# Editing a nanobody against an Hpt domain

The surface this nanobody covers is a stretch of helices and a connecting loop, where charged and polar side chains lie beside a hydrophobic patch. It belongs to an Hpt domain-containing protein from Parvularculaceae. All structures here are predictions, and every verdict on binding is computed from them rather than measured.

Target sequence: MTAASAIDFNHLNKYVMGDDTLRDEVLSIFVEQLGMLLEKFDPAIDDYSWKNTAHTLKGAARGVGAWDVGDLCQEAETLTGDVGNKEKARKMLLEALKRKSKDVIEAAQNVVGGREEGLINV

Starting nanobody: QVQLQESGGGLVQPGGSLRLSCAASGSNFKIYHYGWYRQAPGKQREQVATIYPNIPTIYADSVKGRFTISRDNAKNTVYLQMNSLKPEDTAVYYCNAAYFISDDSHGPSWGQGTQVTVSS

Predicted starting complex, target first:
């Protein structure tokens, strides 16, 4: 499988200045935002809504170090205008985005849940 | 800002092959995906093949298995290898590219087109 982490925790820790409580809050907010934005991603919606949703998620994802999600969102922004097979391309991109988002959510929840529970293997 | 130049079109007999090229030029840009489109006389422009960084290549059903899109990122060039050509492939072929300048979306750019004629 890919060597790339779902979340770049080196980046995120710099962003939150090593504050574990702030990190967990940022991750929890991002997971909620990710879920809400993914519900808005409909391959058949108008270009403005599609691009705006992609742009918003791109910024949030890059903020927390979810680089793969950010990169997919950047590609999503290009699926507007006179693009042939646009709905099919959007469907395929959304499927990839949902898969990467699942990895991000699991990584975030492991950090937040592991911190609260102590040890994962207990 | 991005200028696209297609080449490689021409006259070919049915069953023949052609390789189209699309060279991108300009400054300070990053090409994210390329597409080949075609427009036959009296018809609307249709997507032929699009190559993406993060999702599978998309081909029109009418060319699947006969055409192959590829890219050379070092040369900012995309190719369309067209095999087993049929008279219905006769059209002007256009390249387009989606690009960004430093994360700013700029949208697609189009070339001027290259004529492909498949005829006895």
């Amino acid at each position: 499988m890919t060597a790339a982490s779902a979340i770049d925790f080196n980046h995120l820790n710099k962003y939150v200045m090593g504050d574990d409580t702030l990190r967990d809050e940022v991750l929890s907010i991002f997971v909620e935002q990710l879920g809400m934005l993914l519900e808005k991603f409909d391959p058949a919606i108008d270009d403005y809504s599609w691009k705006n949703t992609a742009h918003t998620l791109k910024g949030a994802a890059r903020g927390v170090g979810a680089w793969d999600v950010g990169d997919l969102c950047q590609e999503a922004e290009t699926l507007t205008g006179d693009v042939g097979n646009k709905e099919k391309a959007r469907k395929m991109l959304l499927e990839a985005l949902k898969r990467k988002s699942k990895d991000v959510i699991e990584a975030a929840q492991n950090v937040v849940g592991g911190r609260e529970e102590g040890l994962i293997n207990v | 800002q991005v200028q696209l130049q297609e080449s490689g079109g021409g006259l070919v007999q049915p069953g023949g092959s052609l390789r189209l090229s699309c060279a991108a030029s300009g400054s300070n840009f990053k090409i994210y995906h390329y597409g080949w489109y075609r427009q036959a006389p009296g018809k609307q422009r249709e997507q032929v093949a699009t190559i993406y960084p993060n999702i599978p290549t998309i081909y029109a059903d009418s060319v699947k298995g006969r055409f192959t899109i590829s890219r050379d990122n070092a040369k900012n060039t995309v190719y369309l290898q067209m095999n087993s050509l049929k008279p219905e492939d006769t059209a002007v072929y256009y390249c387009n590219a989606a690009y960004f300048i430093s994360d700013d979306s700029h949208g697609p750019s189009w070339g001027q087109g290259t004529q492909v004629t498949v005829s006895s």

Numbering runs sequentially along each chain, not by an antibody scheme. At the outset, the binder's CDR1 meets target Gln74 and Thr78, its CDR2 lies across Glu75 and the patch of Ala89, Met92 and Leu93, and its CDR3 reaches Lys51 and Arg62. Framework Tyr37 and Gln47 hydrogen-bond to the target loop at Gly84 and Asn85. Each candidate is made from, and compared with, the best design so far, called the incumbent.

## Y32F and Y52I

With Y32F in CDR1 and Y52I in CDR2, the modelled interface deteriorates. In the incumbent, Tyr32 hydrogen-bonds to target Gln74, and Tyr52 rests against target Glu75 and Ala89. Phenylalanine lacks the hydroxyl, and isoleucine replaces a broad ring with a short branch. Either loss could matter, but the candidate cannot be placed reliably, so its contacts are unknown.

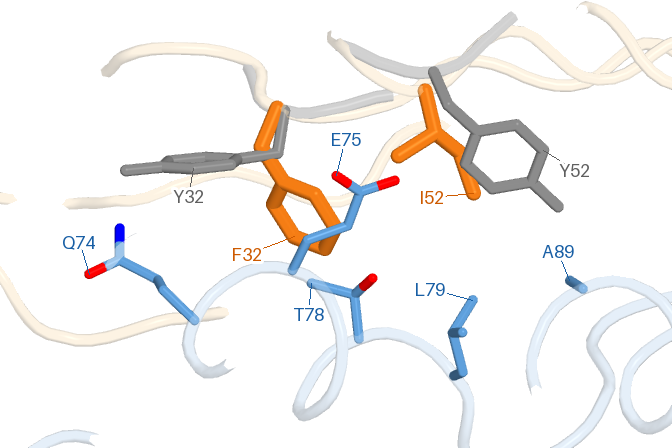
Y32F and Y52I overlaid on the incumbent's pose near target Gln74, Glu75 and Ala89, with old side chains gray, new ones orange and target residues blue. Each close-up shows one of several predicted models, with close polar atoms joined by dashes; the description keeps to bonds found in a majority of the models.

## I55V and F100I

Pairing I55V in CDR2 with F100I in CDR3 is expected to reduce affinity. Binder Ile55 covers target Ala89, Met92 and Leu93, while Phe100 lies against target Gln74 and Thr78. Both replacements are smaller, and valine may cover the hydrophobic patch less fully. No dependable binding geometry emerges to check this.

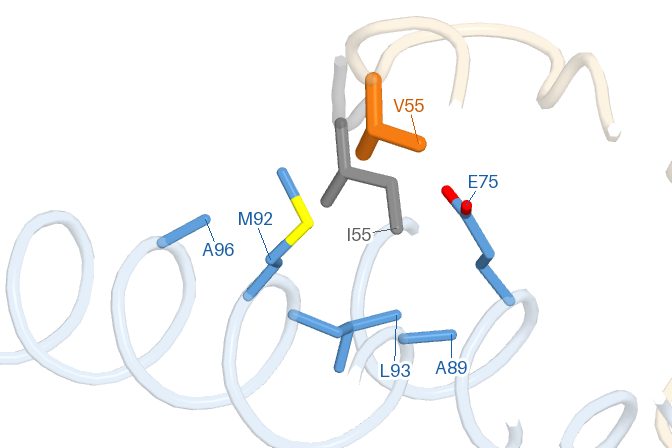
I55V superimposed on the incumbent's pose beside target Ala89, Met92 and Leu93.

## I55G and D103N

The candidate carrying I55G and D103N scores below the incumbent. Glycine removes the side chain facing the hydrophobic patch, and asparagine removes the charge behind CDR3 Asp103's salt bridge to target Arg62. The nanobody's position becomes uncertain, and the two effects cannot be separated.

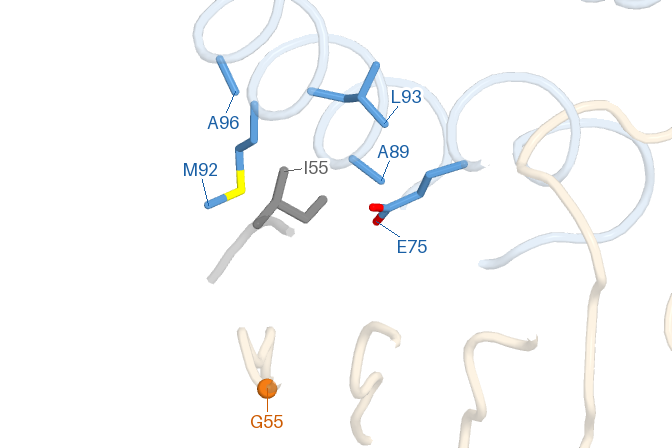
I55G mapped onto the incumbent's pose near target Ala89, Met92 and Leu93.

## Y52L and N54T

Predicted affinity is lower with the CDR2 edits Y52L and N54T. Binder Asn54 touches target Leu72 and hydrogen-bonds to Glu75 through both side chain and backbone. Threonine branches close to that backbone, and leucine gives up the ring of Tyr52. The fit around Glu75 may suffer, though the model offers no trustworthy arrangement.

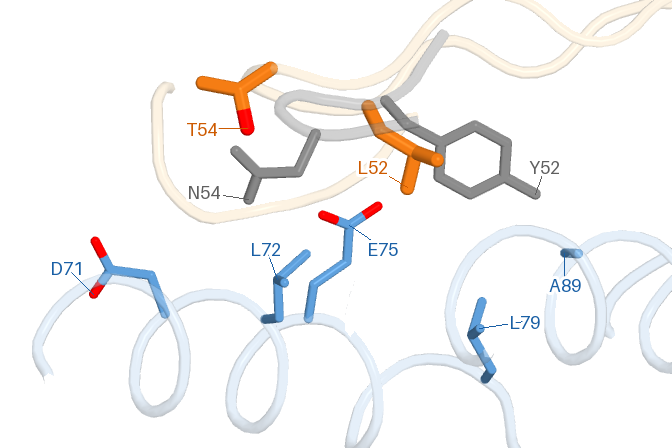
Y52L and N54T overlaid on the incumbent's pose around target Leu72, Glu75 and Ala89.

## Y32F and Y52W

Combining Y32F with Y52W is predicted to destabilize the complex, again leaving its geometry unresolved. Tryptophan keeps a ring facing target Glu75 and Ala89 but needs more room, while phenylalanine forfeits the hydrogen bond to target Gln74. Smaller and larger replacements for Tyr52 have now both fared poorly, although always with a second edit.

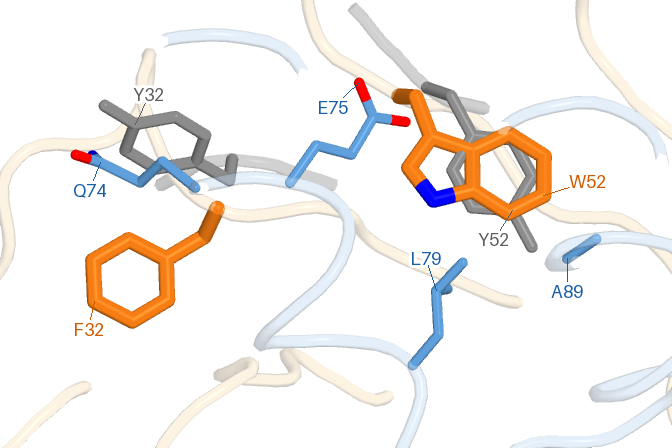
Y32F and Y52W set into the incumbent's pose near target Gln74, Glu75, Leu79 and Ala89.

## D103N and S105E

The modelled interface deteriorates when CDR3 receives D103N and S105E. The incumbent pairs Asp103 with target Arg62 and hydrogen-bonds Ser105 to target Lys51. The edits move a negative charge along the loop. Glutamate could in principle pair with the lysine, but the prediction is too uncertain to show whether it does.

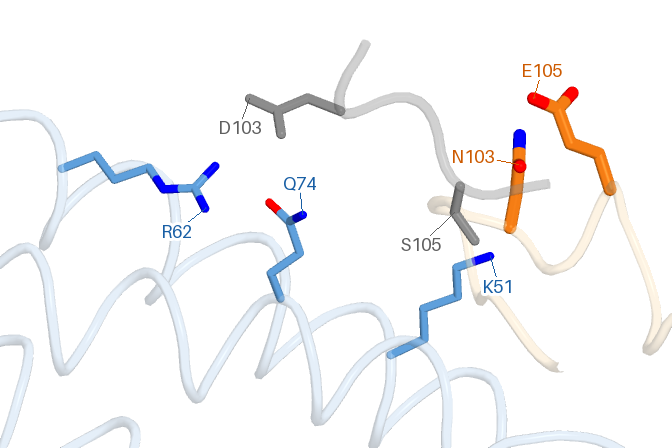
D103N and S105E superimposed on the incumbent's pose with target Lys51, Arg62 and Gln74.

## Y32M and H33F

With the CDR1 edits Y32M and H33F, the modelled interface improves greatly. The hydrogen bonds from Tyr32 to target Gln74 and from His33 to target Thr78 give way to broader packing. Met32 lies along target Gln74, Glu75 and Thr78, and Phe33 reaches Thr78, Leu79 and Val83. Elsewhere, binder Phe100, Pro108 and Trp110 gain contact with target Glu77, Val83 and Asp82, respectively.

Polar residues have carbon-rich stems, and flexible methionine plausibly settles against them better than a rigid ring does. This candidate cannot divide the credit between its edits, and both pass into the new incumbent.

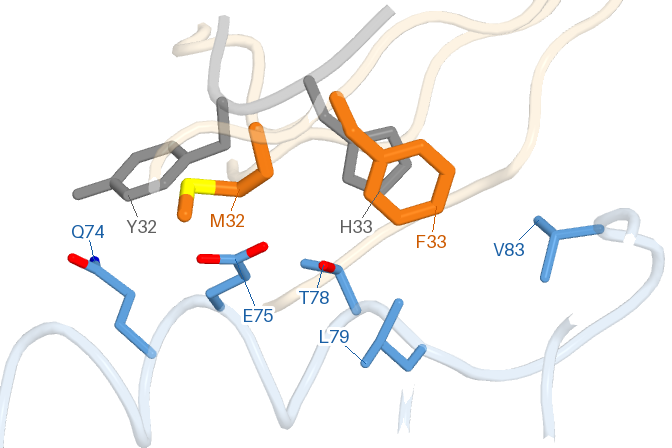
Y32M and H33F beside target Gln74, Glu75, Thr78, Leu79 and Val83.

## F33L and I55L

Predicted affinity is far lower with F33L and I55L. Leucine replaces the ring facing target Thr78, Leu79 and Val83, and shifts the branch point of the side chain facing Ala89, Met92 and Leu93. Both sites stay hydrophobic, so shape may be the difficulty, but no credible placement is found.

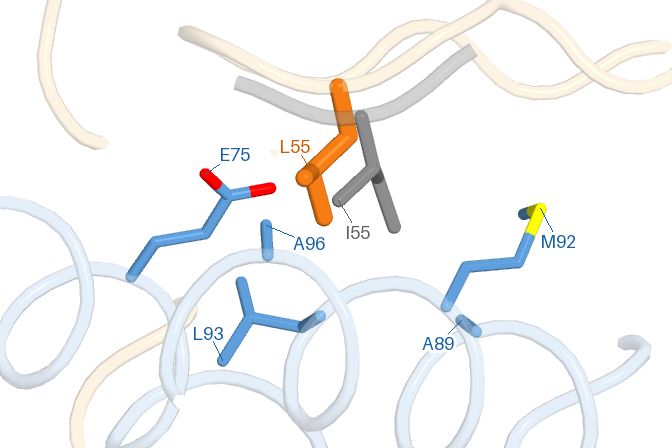
I55L overlaid on the incumbent's pose near target Ala89, Met92 and Leu93.

## F33H and S105T

Together, F33H and S105T are expected to reduce affinity sharply. Histidine restores the original polar ring next to target Thr78, and threonine adds a methyl group to the serine that hydrogen-bonds to target Lys51. The resulting model is too doubtful to supply contacts that explain the decline.

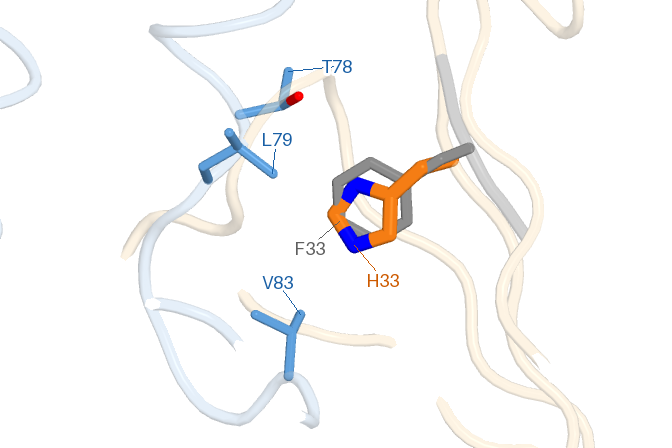
F33H mapped onto the incumbent's pose beside target Thr78, Leu79 and Val83.

## I55G and F100L

The I55G and F100L candidate scores far below the incumbent and has no well-defined position on the target. It loses the isoleucine over the hydrophobic patch and the ring against target Gln74, Glu77 and Thr78. Valine, leucine and glycine at binder position 55 have all accompanied declines, which suggests, without an isolating test, that isoleucine suits the patch.

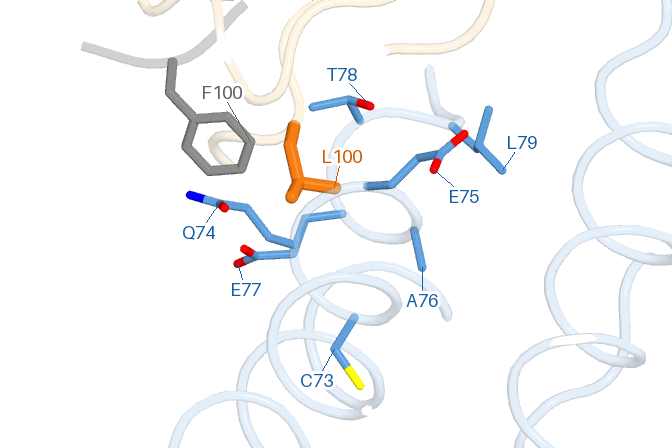
F100L set into the incumbent's pose near target Gln74, Glu77 and Thr78.

## N54L and S105E

Introducing N54L with S105E is predicted to destabilize the complex. Locally, both look reasonable. Binder Leu54 loses the side-chain hydrogen bond to target Glu75 but keeps the backbone one and touches Asp71, Leu72 and Glu75. Binder Glu105 forms a salt bridge with target Lys51 and touches Thr78.

However, Phe33 loses target Leu79, Phe100 loses target Glu77, and binder Lys64 approaches the similarly charged target Lys88. These shifts may outweigh the new salt bridge.

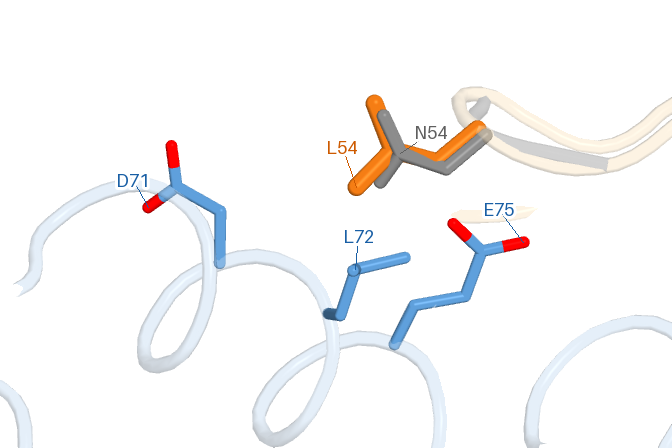
N54L alongside target Asp71, Leu72 and Glu75.

## D103S and P108I

The modelled interface deteriorates severely with D103S and P108I in CDR3. In this incumbent, Asp103 forms its salt bridge with target Lys58; serine keeps only a backbone hydrogen bond there. Pro108 sits against target Asp82 and Val83, whereas isoleucine merely grazes them and Thr80. Binder His106 gains contact with target Lys51 and Thr78, but Ser105 loses its bond to Lys51. Removing both a charge and a rigid proline probably unsettles the loop.

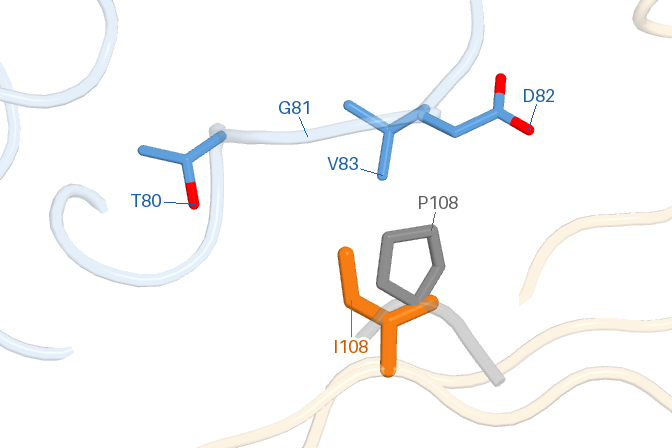
P108I next to target Thr80, Gly81, Asp82 and Val83.

## N54L and F100T

Predicted affinity is higher when N54L is joined by F100T. Leu54 again extends the asparagine's contacts to target Asp71 while retaining Leu72 and the backbone hydrogen bond to Glu75. Thr100 gives up target Glu77 and Thr78 and touches only Gln74, which gains a hydrogen bond from binder Asp103.

The smaller side chain may let CDR3 approach Gln74 differently. Since N54L has appeared with opposite outcomes, its companion evidently matters. Both edits join the incumbent.

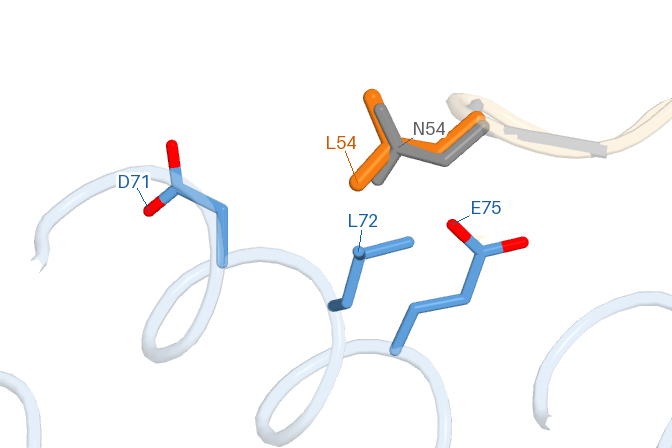
N54L with target Asp71, Leu72 and Glu75 around it.

## F33H and S105G

Combining F33H with S105G is expected to enhance affinity. His33 gives up the phenylalanine's contacts with target Leu79 and Val83, but stays against Thr78 and hydrogen-bonds to its backbone. Gly105 drops the serine's contact with target Glu77 and bonds to Lys51 through its own backbone.

Glycine's flexibility may allow that approach. F33H fared very poorly alongside S105T, so position 105 or the intervening N54L and F100T could explain the difference. Both edits are carried forward.

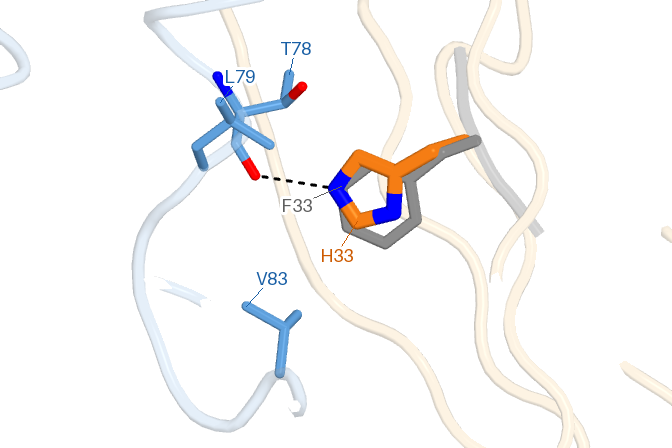
F33H facing target Thr78, Leu79 and Val83.

## L54G and I58L

With L54G and I58L in CDR2, the candidate scores below the incumbent. Gly54 retains the backbone hydrogen bond to target Glu75 but loses the packing around Asp71, Leu72 and Glu75. Binder Leu58 keeps target Lys88 and Met92 but no longer reaches Asn85 or Ala89, and framework Tyr37 loses its packing against target Gly84.

Binder Asp103 and Asp104 gain salt bridges to target Lys58 and Lys51, and Trp110 gains target Val83. These apparently do not repay the thinner coverage by CDR2.

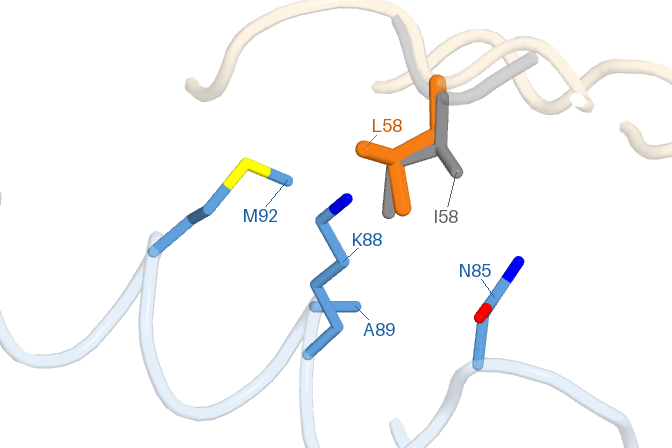
I58L near target Asn85, Lys88, Ala89 and Met92.

## The final design and the target's preferences

The best design is the incumbent reached with F33H and S105G. It scores far above the start, and its interface is predicted with confidence. The net edits are Y32M, N54L, F100T and S105G. Because His33 is restored, Phe33 is dispensable in this setting.

Final nanobody: QVQLQESGGGLVQPGGSLRLSCAASGSNFKIMHYGWYRQAPGKQREQVATIYPLIPTIYADSVKGRFTISRDNAKNTVYLQMNSLKPEDTAVYYCNAAYTISDDGHGPSWGQGTQVTVSS

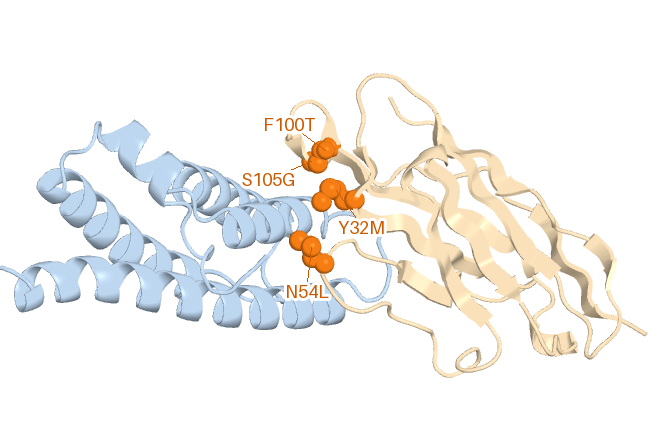
The final complex, with the target pale blue, the binder pale orange and side chains that differ from the start as orange spheres.

The predictions favor close-fitting nonpolar side chains along the target's helices: Met32 over Gln74, Glu75 and Thr78, and Leu54 beside Leu72. Binder Ile55, Pro56 and Ile58 cover the patch around target Met92, with Tyr52 against Leu79 and Ala89. Binder position 33 can hold histidine or phenylalanine against Thr78, depending on the other edits.

In CDR3, the models favor small residues at 100 and 105, with Thr100 at target Gln74 and Gly105 at Lys51, and an acidic Asp103 among Lys58, Arg62 and Gln74. Binder Pro108 and framework Tyr37, Arg45, Gln47 and Trp110 hold the target loop from Gly81 to Asn85, including a salt bridge from Arg45 to Asp82.

Since every edit comes paired, the cautions are inferences. The predictions argue against replacing Tyr52, reshaping Ile55 or Ile58, stripping the side chain from 54, neutralizing Asp103, removing Pro108 or enlarging residue 105. They also warn against accepting a new salt bridge at the cost of packing elsewhere.